The target is a DUF3106 domain-containing protein from Craterilacuibacter.

Target sequence: MTRRLLLCICLYALQASAGTPASPDWNELAEHERQLLAPLARDWNRYSAPKKQDMLALVPDGVTLPPAKRARLQSKLKRWAELTPAQRQLARQNWRKLQAMSPAQQQYWRQQHTPGSLAPR

Starting nanobody, numbered sequentially along its chain: QVKLQESGGGLVQPGGSLRLSCASSVPLIIIIGMGWYRQAPGKQRELVAGILTDGGTVYADSVKGRFTISRDDAKNTVFLQMNSLTTEDTAVYYCNAYLYEGGLLDQYWGQGTQVTVSS

Modelled complex:
Amino acid sequence: MTRRLLLCICLYALQASAGTPASPDWNELAEHERQLLAPLARDWNRYSAPKKQDMLALVPDGVTLPPAKRARLQSKLKRWAELTPAQRQLARQNWRKLQAMSPAQQQYWRQQHTPGSLAPR
Amino acid sequence: QVKLQESGGGLVQPGGSLRLSCASSVPLIIIIGMGWYRQAPGKQRELVAGILTDGGTVYADSVKGRFTISRDDAKNTVFLQMNSLTTEDTAVYYCNAYLYEGGLLDQYWGQGTQVTVSS
Repeated sequence: MTRRLLLCICLYALQASAGTPASPDWNELAEHERQLLAPLARDWNRYSAPKKQDMLALVPDGVTLPPAKRARLQSKLKRWAELTPAQRQLARQNWRKLQAMSPAQQQYWRQQHTPGSLAPR
Repeated sequence: QVKLQESGGGLVQPGGSLRLSCASSVPLIIIIGMGWYRQAPGKQRELVAGILTDGGTVYADSVKGRFTISRDDAKNTVFLQMNSLTTEDTAVYYCNAYLYEGGLLDQYWGQGTQVTVSS
């Protein structure tokens, strides 16, 4: 066994012990993962391992969304997958922040630009 | 750095319509929300309409039923359809975007576009 093969096996086994494999094929995903990520099904097996991991990171929060919000997230998944790695991380962080805000916090957050707080500068 | 560019302002008669556009230099899905604010001469800047990345919208009471905010993610653009305009709608309209990054709320503004409703 070459050193390269041992490293691949160790990395694969480590990620399998932490849940989903590093680069799972579509059919290796759990049913709830496939349900959320359905818009990506056709392209999924061609994604890199980091991209698959970034898209899978949406699943825990995505499955808890109300149906209308979940459908809206799903409608954007292909665009999300086209982002750079840095942009995907930023998009996920902002989306999680938004999901954690109450409707009142969202309205207050928009209204924090009362007179004198900010000109268009 | 997010850059926003408004367009579609102009002169219109009462009862008329305008459609404002706001083009973003970044994909809209990395932004928490976008909106339109306006400032009339001698008045405070006020929220007109907002749209969150999850599709939620908000409108000022004075524009409900007349104005519609929408977005086109493929074009990185947010729109404001303004119908049944009155002279009270005369203002500079600013596009705004909110981005949470590193624990801080960042805000970005366009340069503004003038809307004038006059007979």

All structures and binding effects described here are computed rather than measured.

The first design makes the edits P27H/D54Q in the binder. P27, in CDR1, rests on target L83, while D54, in CDR2, touches target L98 and has a backbone hydrogen bond with target R72. The predicted verdict is weaker binding than the start. No reliable placement emerges, so neither edit can be singled out, and the starting nanobody remains the incumbent.

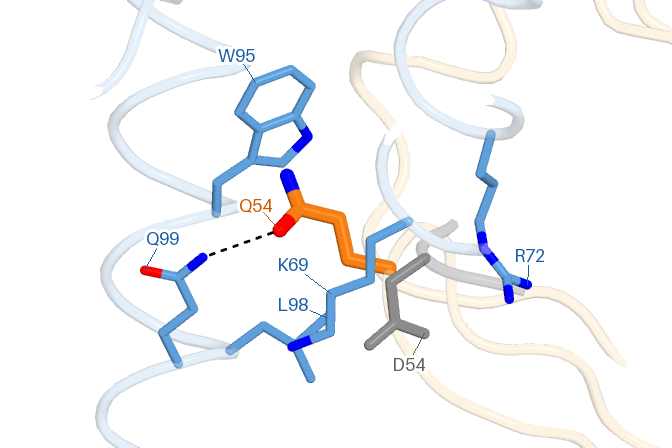
The D54Q edit, with the old side chain in gray, the new one in orange, and target K69, R72, W95, L98 and Q99 in blue. Only one of the repeated predictions is pictured each time, with dashes for its possible hydrogen bonds; the description keeps to bonds found in a majority of the models.

D54M alone replaces the same aspartate beside target R72 and L98. Carrying it, the binder is expected to bind worse than the incumbent. Its position is again uncertain, but a short, acidic side chain may suit this site better than a long, neutral one.

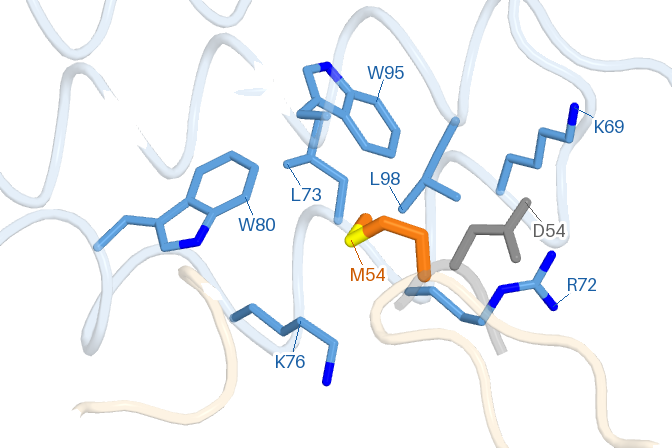
D54M among target residues including K69, R72, W95 and L98.

I30W changes a CDR1 isoleucine that lies against target Q87, L90 and A91. Given this edit, the expectation is diminished binding. No dependable complex forms in the prediction, possibly because the indole is too large for this patch of helix.

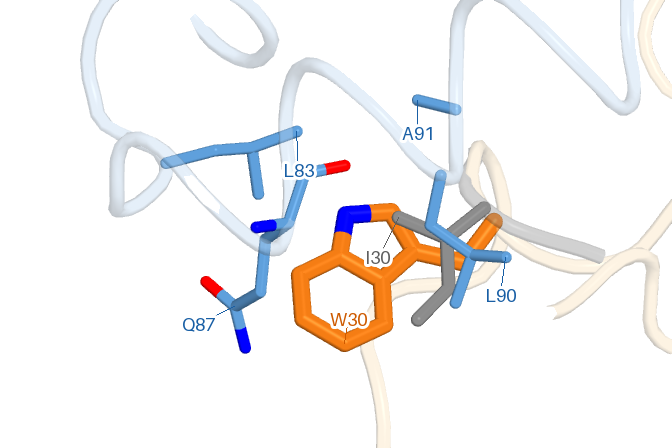
I30W laid onto the earlier pose, with target L83, Q87, L90 and A91.

I32N puts an amide where CDR1 touches target N94 and K97. The binder with I32N is predicted to underperform the incumbent. Its contacts cannot be assigned with confidence, though the loss of nonpolar packing surface is a plausible cause.

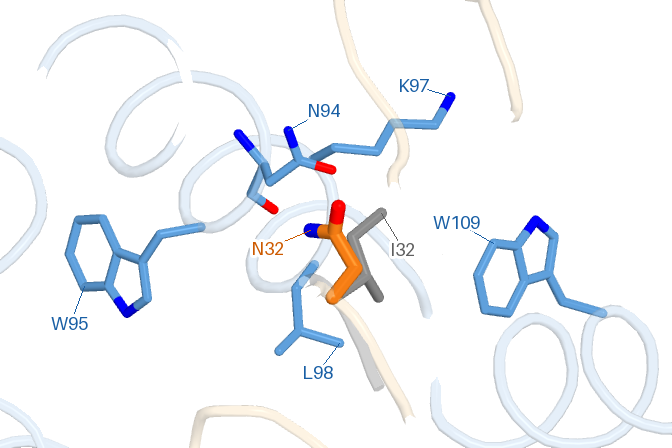
I32N superimposed on the earlier pose, near target N94, K97 and L98.

L52F replaces a CDR2 leucine that contacts target L98 and R110. With it, the binder is predicted to attach more firmly, and this design becomes the incumbent. The phenylalanine keeps both partners and reaches target Q106, while the binder shifts and its T53 settles against target K76. The broader ring probably covers this surface more fully, although the shift may also contribute.

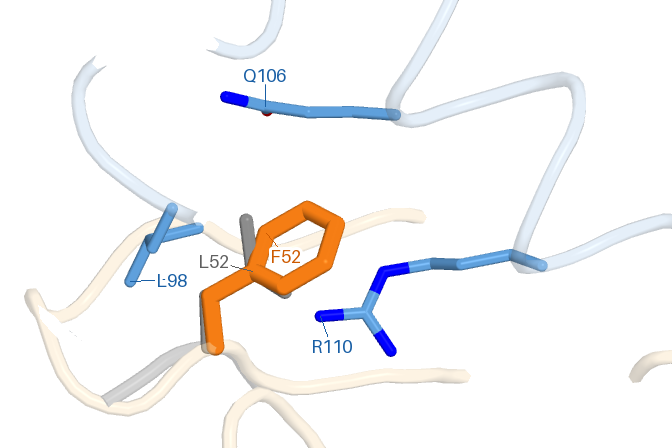
L52F with target L98, Q106 and R110.

T53S/E101F alters the binder's T53, which touches target K76 and W95 and has a backbone hydrogen bond with K76, and its CDR3 residue E101, which grazes target L90. The computed verdict is worsened binding. The serine only brushes target K76 and L98, and the phenylalanine finds no lasting partner. Binder D54 also loses contact with target W95 and a salt bridge to target K69. The threonine methyl may help seat CDR2, but the paired edits leave that unproven.

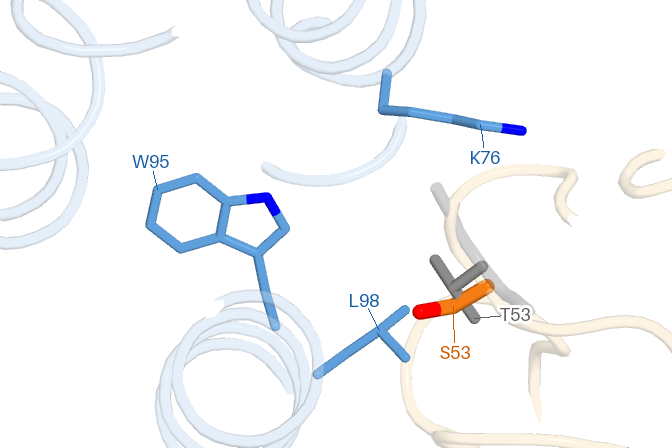
T53S with target K76, W95 and L98.

T53N/Y100I/Q107E changes the same threonine along with two CDR3 residues. Binder Y100 lies against target K97 and W109 and has a backbone hydrogen bond with N94, while binder Q107 skims target Q112 and L118. Carrying these edits, the binder is predicted to bind far worse than the incumbent. It has no trustworthy pose, so contacts cannot say which edit is responsible.

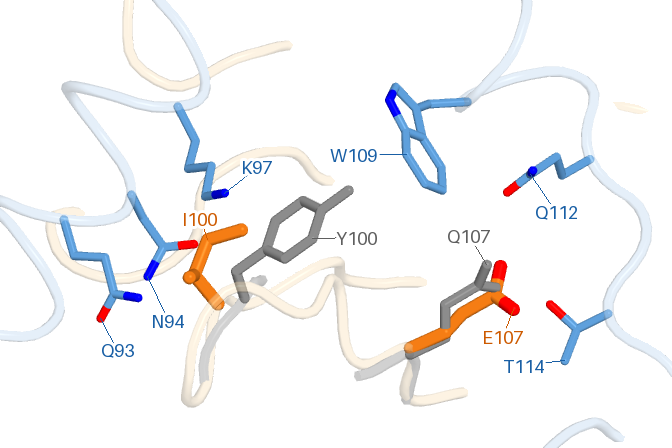
Y100I and Q107E laid onto the earlier pose, with target residues including N94, K97, W109 and Q112.

I29V/I32L/T53I spans CDR1 and CDR2. In the incumbent, I29 sits among target K76, R79, W80 and L83, I32 meets target N94 and L98, and T53 lies on target K76 and W95. Given these edits, binding is expected to improve, and all three are carried forward with L52F. V29 keeps its neighbors and adds a backbone hydrogen bond with target W80. L32 gains one with target N94 and also reaches K97, while I53 rests on target W95 and L98. Elsewhere, binder I30 picks up target L83 and binder Y100 picks up target Q93. A closer nonpolar fit is a likely explanation, though the credit belongs to the set.

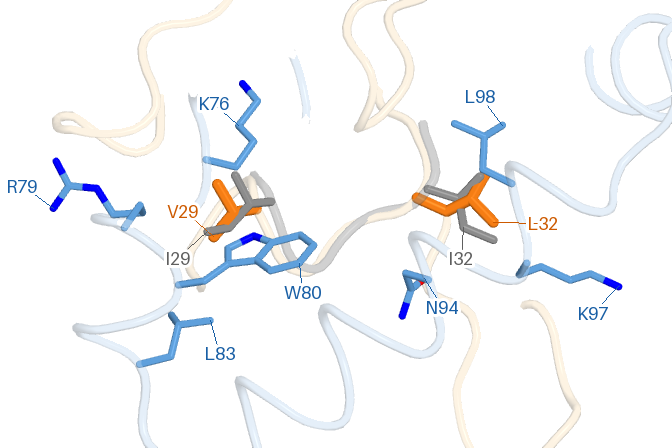
I29V and I32L with target K76, R79, W80, L83, N94, K97 and L98.

V29G/F52Y/Y98D edits all three loops. V29 occupies the site around target W80, F52 touches target L98, Q106 and W109, and Y98 also leans on target W109. The binder with these edits is computed to fall far short of the incumbent. It docks differently, with a backbone hydrogen bond between G29 and target N94, Y52 on target L83, and D98 touching target K76 and pairing with R79. Removing nonpolar side chains at separate sites may leave too little to hold the former arrangement.

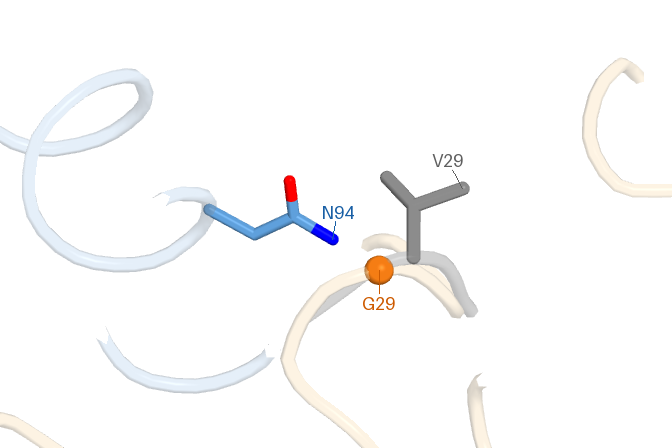
V29G and target N94, with the old binder laid onto the new pose.

Q107E now comes alone, at a CDR3 glutamine that contacts target L118. Carrying it, the binder is predicted to attach less firmly. The glutamate only grazes target H113. Binder Y37 and I53 gain contact with target P115 and N94, respectively, but Y100 loses target Q93. A charge without a partner may cost more to bring into the interface than a neutral amide does.

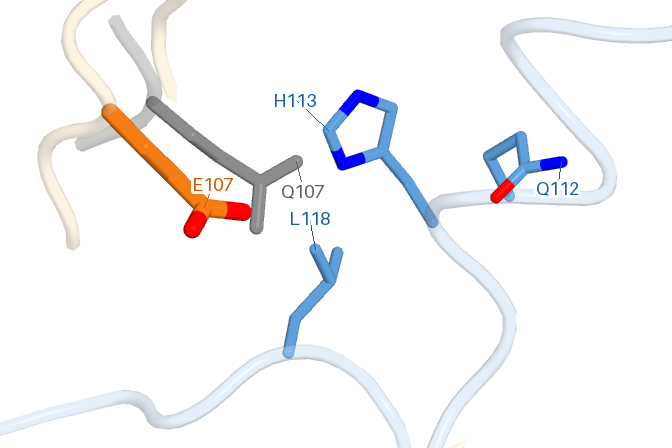
Q107E with target Q112, H113 and L118.

D54H replaces an aspartate that now forms a salt bridge with target K69, has a backbone hydrogen bond with R72, and lies against W95 and L98. The predicted verdict is greatly worsened binding. Histidine retains the packing but neither polar interaction. Together with the glutamine and methionine designs, this suggests that the carboxylate matters more than filling the space.

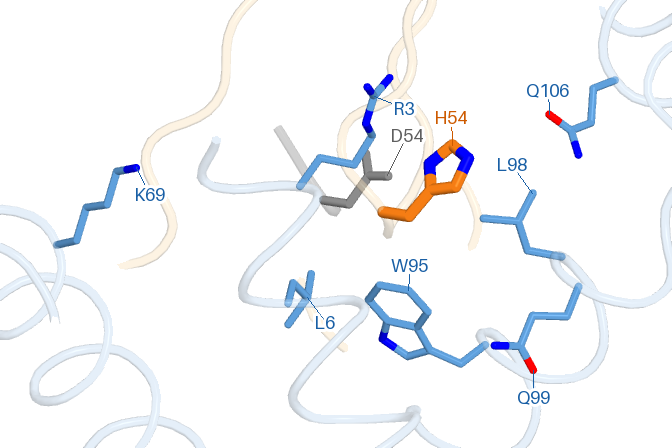
D54H among target residues including K69, W95, L98 and Q99.

V29L/E101R enlarges the binder's valine among target K76, R79, W80 and L83, and reverses the charge of its glutamate beside target L90. Carrying both edits, the binder is predicted to bind better than the incumbent, which it replaces. Each new residue keeps the same neighbors, although the backbone bond to target W80 disappears, as does the contact of binder I30 with target L83. Leucine may fill its site more completely, but the contacts do not explain the gain, and neither edit is isolated.

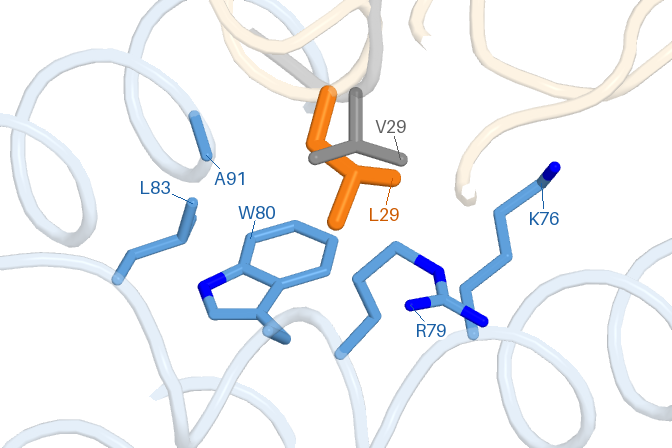
V29L with target K76, R79, W80, L83 and A91.

V58R changes a CDR2 valine that rests against target R110. Given this edit, the expectation is sharply diminished binding. The new arginine hydrogen-bonds to target Q106 instead, and binder D54 loses a hydrogen bond to target Q99. A long, positive side chain probably sits poorly beside the target's own arginine.

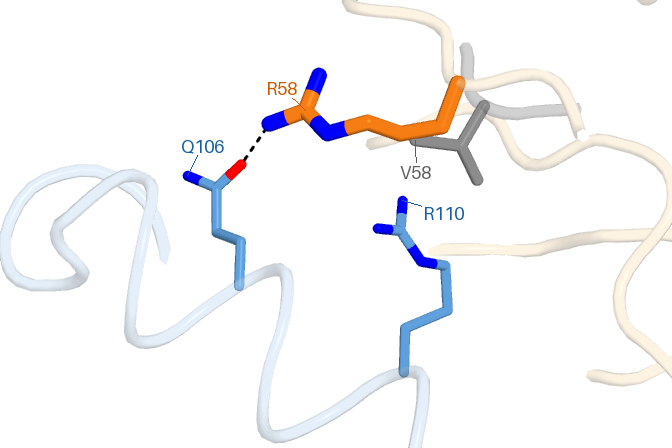
V58R with target Q106 and R110.

L99G removes a CDR3 side chain that makes only glancing contact with target N94. The binder with L99G is predicted to underperform the incumbent by a wide margin. Glycine touches that residue just as lightly, but binder I30 loses target A91 and its backbone bond with N94, and binder Y98 loses target H113. The binder's framework W109 does gain target P120. The leucine may brace the surrounding loops in a way that flexible glycine cannot.

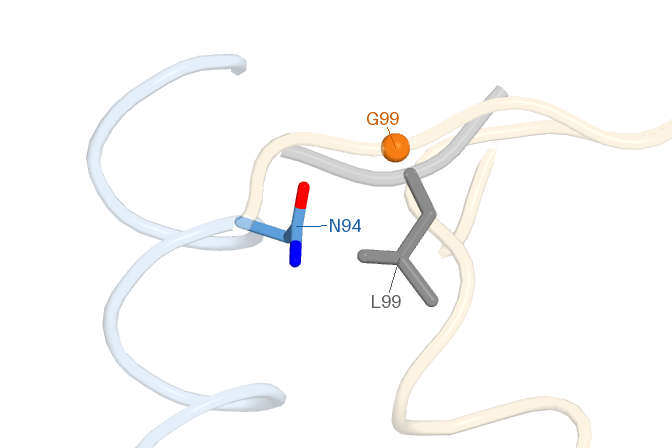
L99G with target N94.

I30L/M34L changes two CDR1 residues. I30 contacts target Q87, L90 and A91 and has a backbone bond with N94, whereas M34 has no consistent target partner. With these edits, the binder is expected to attach about as firmly, and the incumbent stays. L30 keeps all those partners except A91. Binder L99 gains target L90, while binder P27 and Y100 lose target Q87 and Q93, respectively. Similar size and nonpolar character probably make the exchanges tolerable.

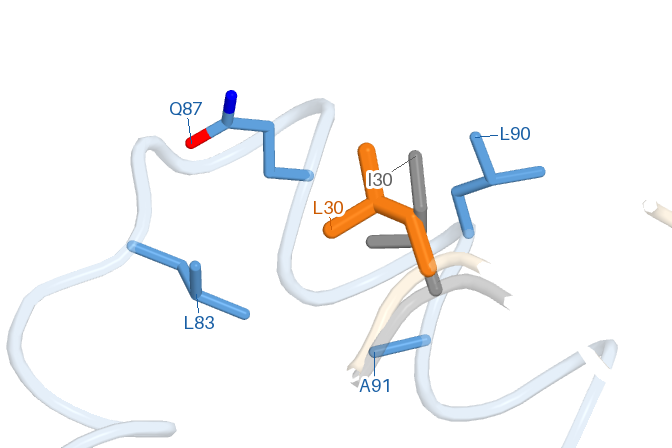
I30L with target L83, Q87, L90 and A91.

L32I/Q107E edits the binder's leucine against target N94, K97 and L98, and its glutamine that now touches and hydrogen-bonds to target H113. The computed verdict is much weaker binding. The binder adopts another pose, with I32 on target W80, L83 and A91, and E107 forming salt bridges with target K76 and R79. The added acid may favor that basic patch at the expense of the overall fit. Q107E is unfavorable alone in an earlier background, but its share of this larger loss is unknown.

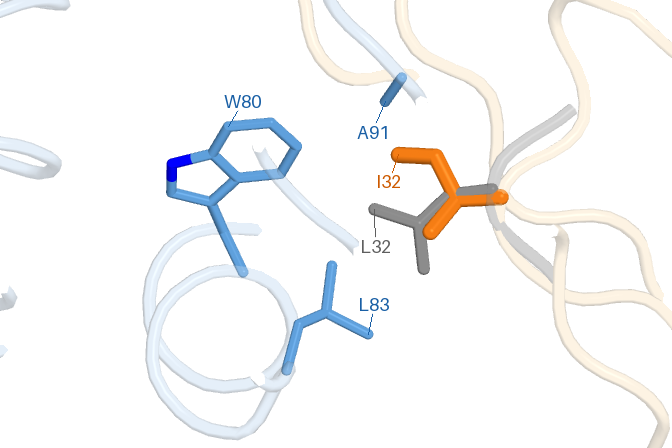
L32I with target W80, L83 and A91, the old binder laid onto the new pose.

The best design overall carries I29L/I32L/L52F/T53I/E101R. It is predicted to bind far better than the starting nanobody, through an interface modelled with confidence.

Final sequence: QVKLQESGGGLVQPGGSLRLSCASSVPLLIILGMGWYRQAPGKQRELVAGIFIDGGTVYADSVKGRFTISRDDAKNTVFLQMNSLTTEDTAVYYCNAYLYRGGLLDQYWGQGTQVTVSS

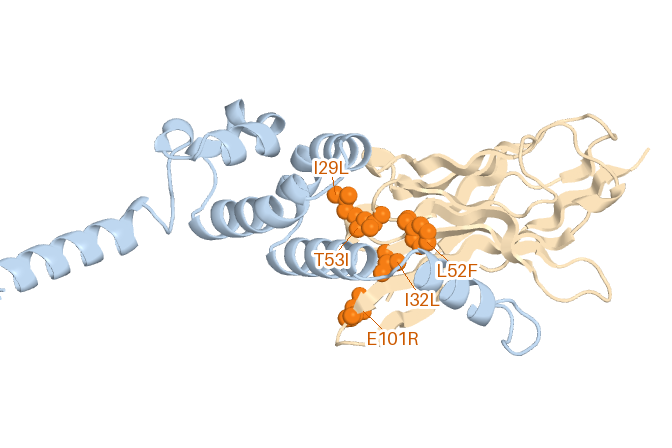
The whole final complex, with the target in pale blue, the binder in pale orange, and side chains that differ from the start as orange spheres.

Against this target, the predictions favor nonpolar side chains fitted along its helices. In CDR1, that means medium-sized aliphatic residues: leucine at 29 against target W80 and L83, isoleucine or leucine at 30 against target Q87 and L90, and leucine at 32 against target N94, K97 and L98. In CDR2, they favor phenylalanine at 52 and isoleucine at 53 around target L98, aspartate at 54 opposite target K69, and a compact valine at 58 beside target R110. Of the retained edits, only L52F shows its benefit alone, and the others, including E101R, are supported in combination.

In CDR3, the favored design keeps Y98 against target W109 and H113, Y100 against target Q93 and K97, a leucine at 99 as a likely brace, and a neutral glutamine at 107 beside target H113. The predictions argue against great bulk at 30, a polar residue at 32, loss of the acid at 54, arginine at 58, glycine at 99 and glutamate at 107. Although this face of the target is rich in lysine and arginine, a negative charge appears useful only where it meets a partner without disturbing the surrounding packing.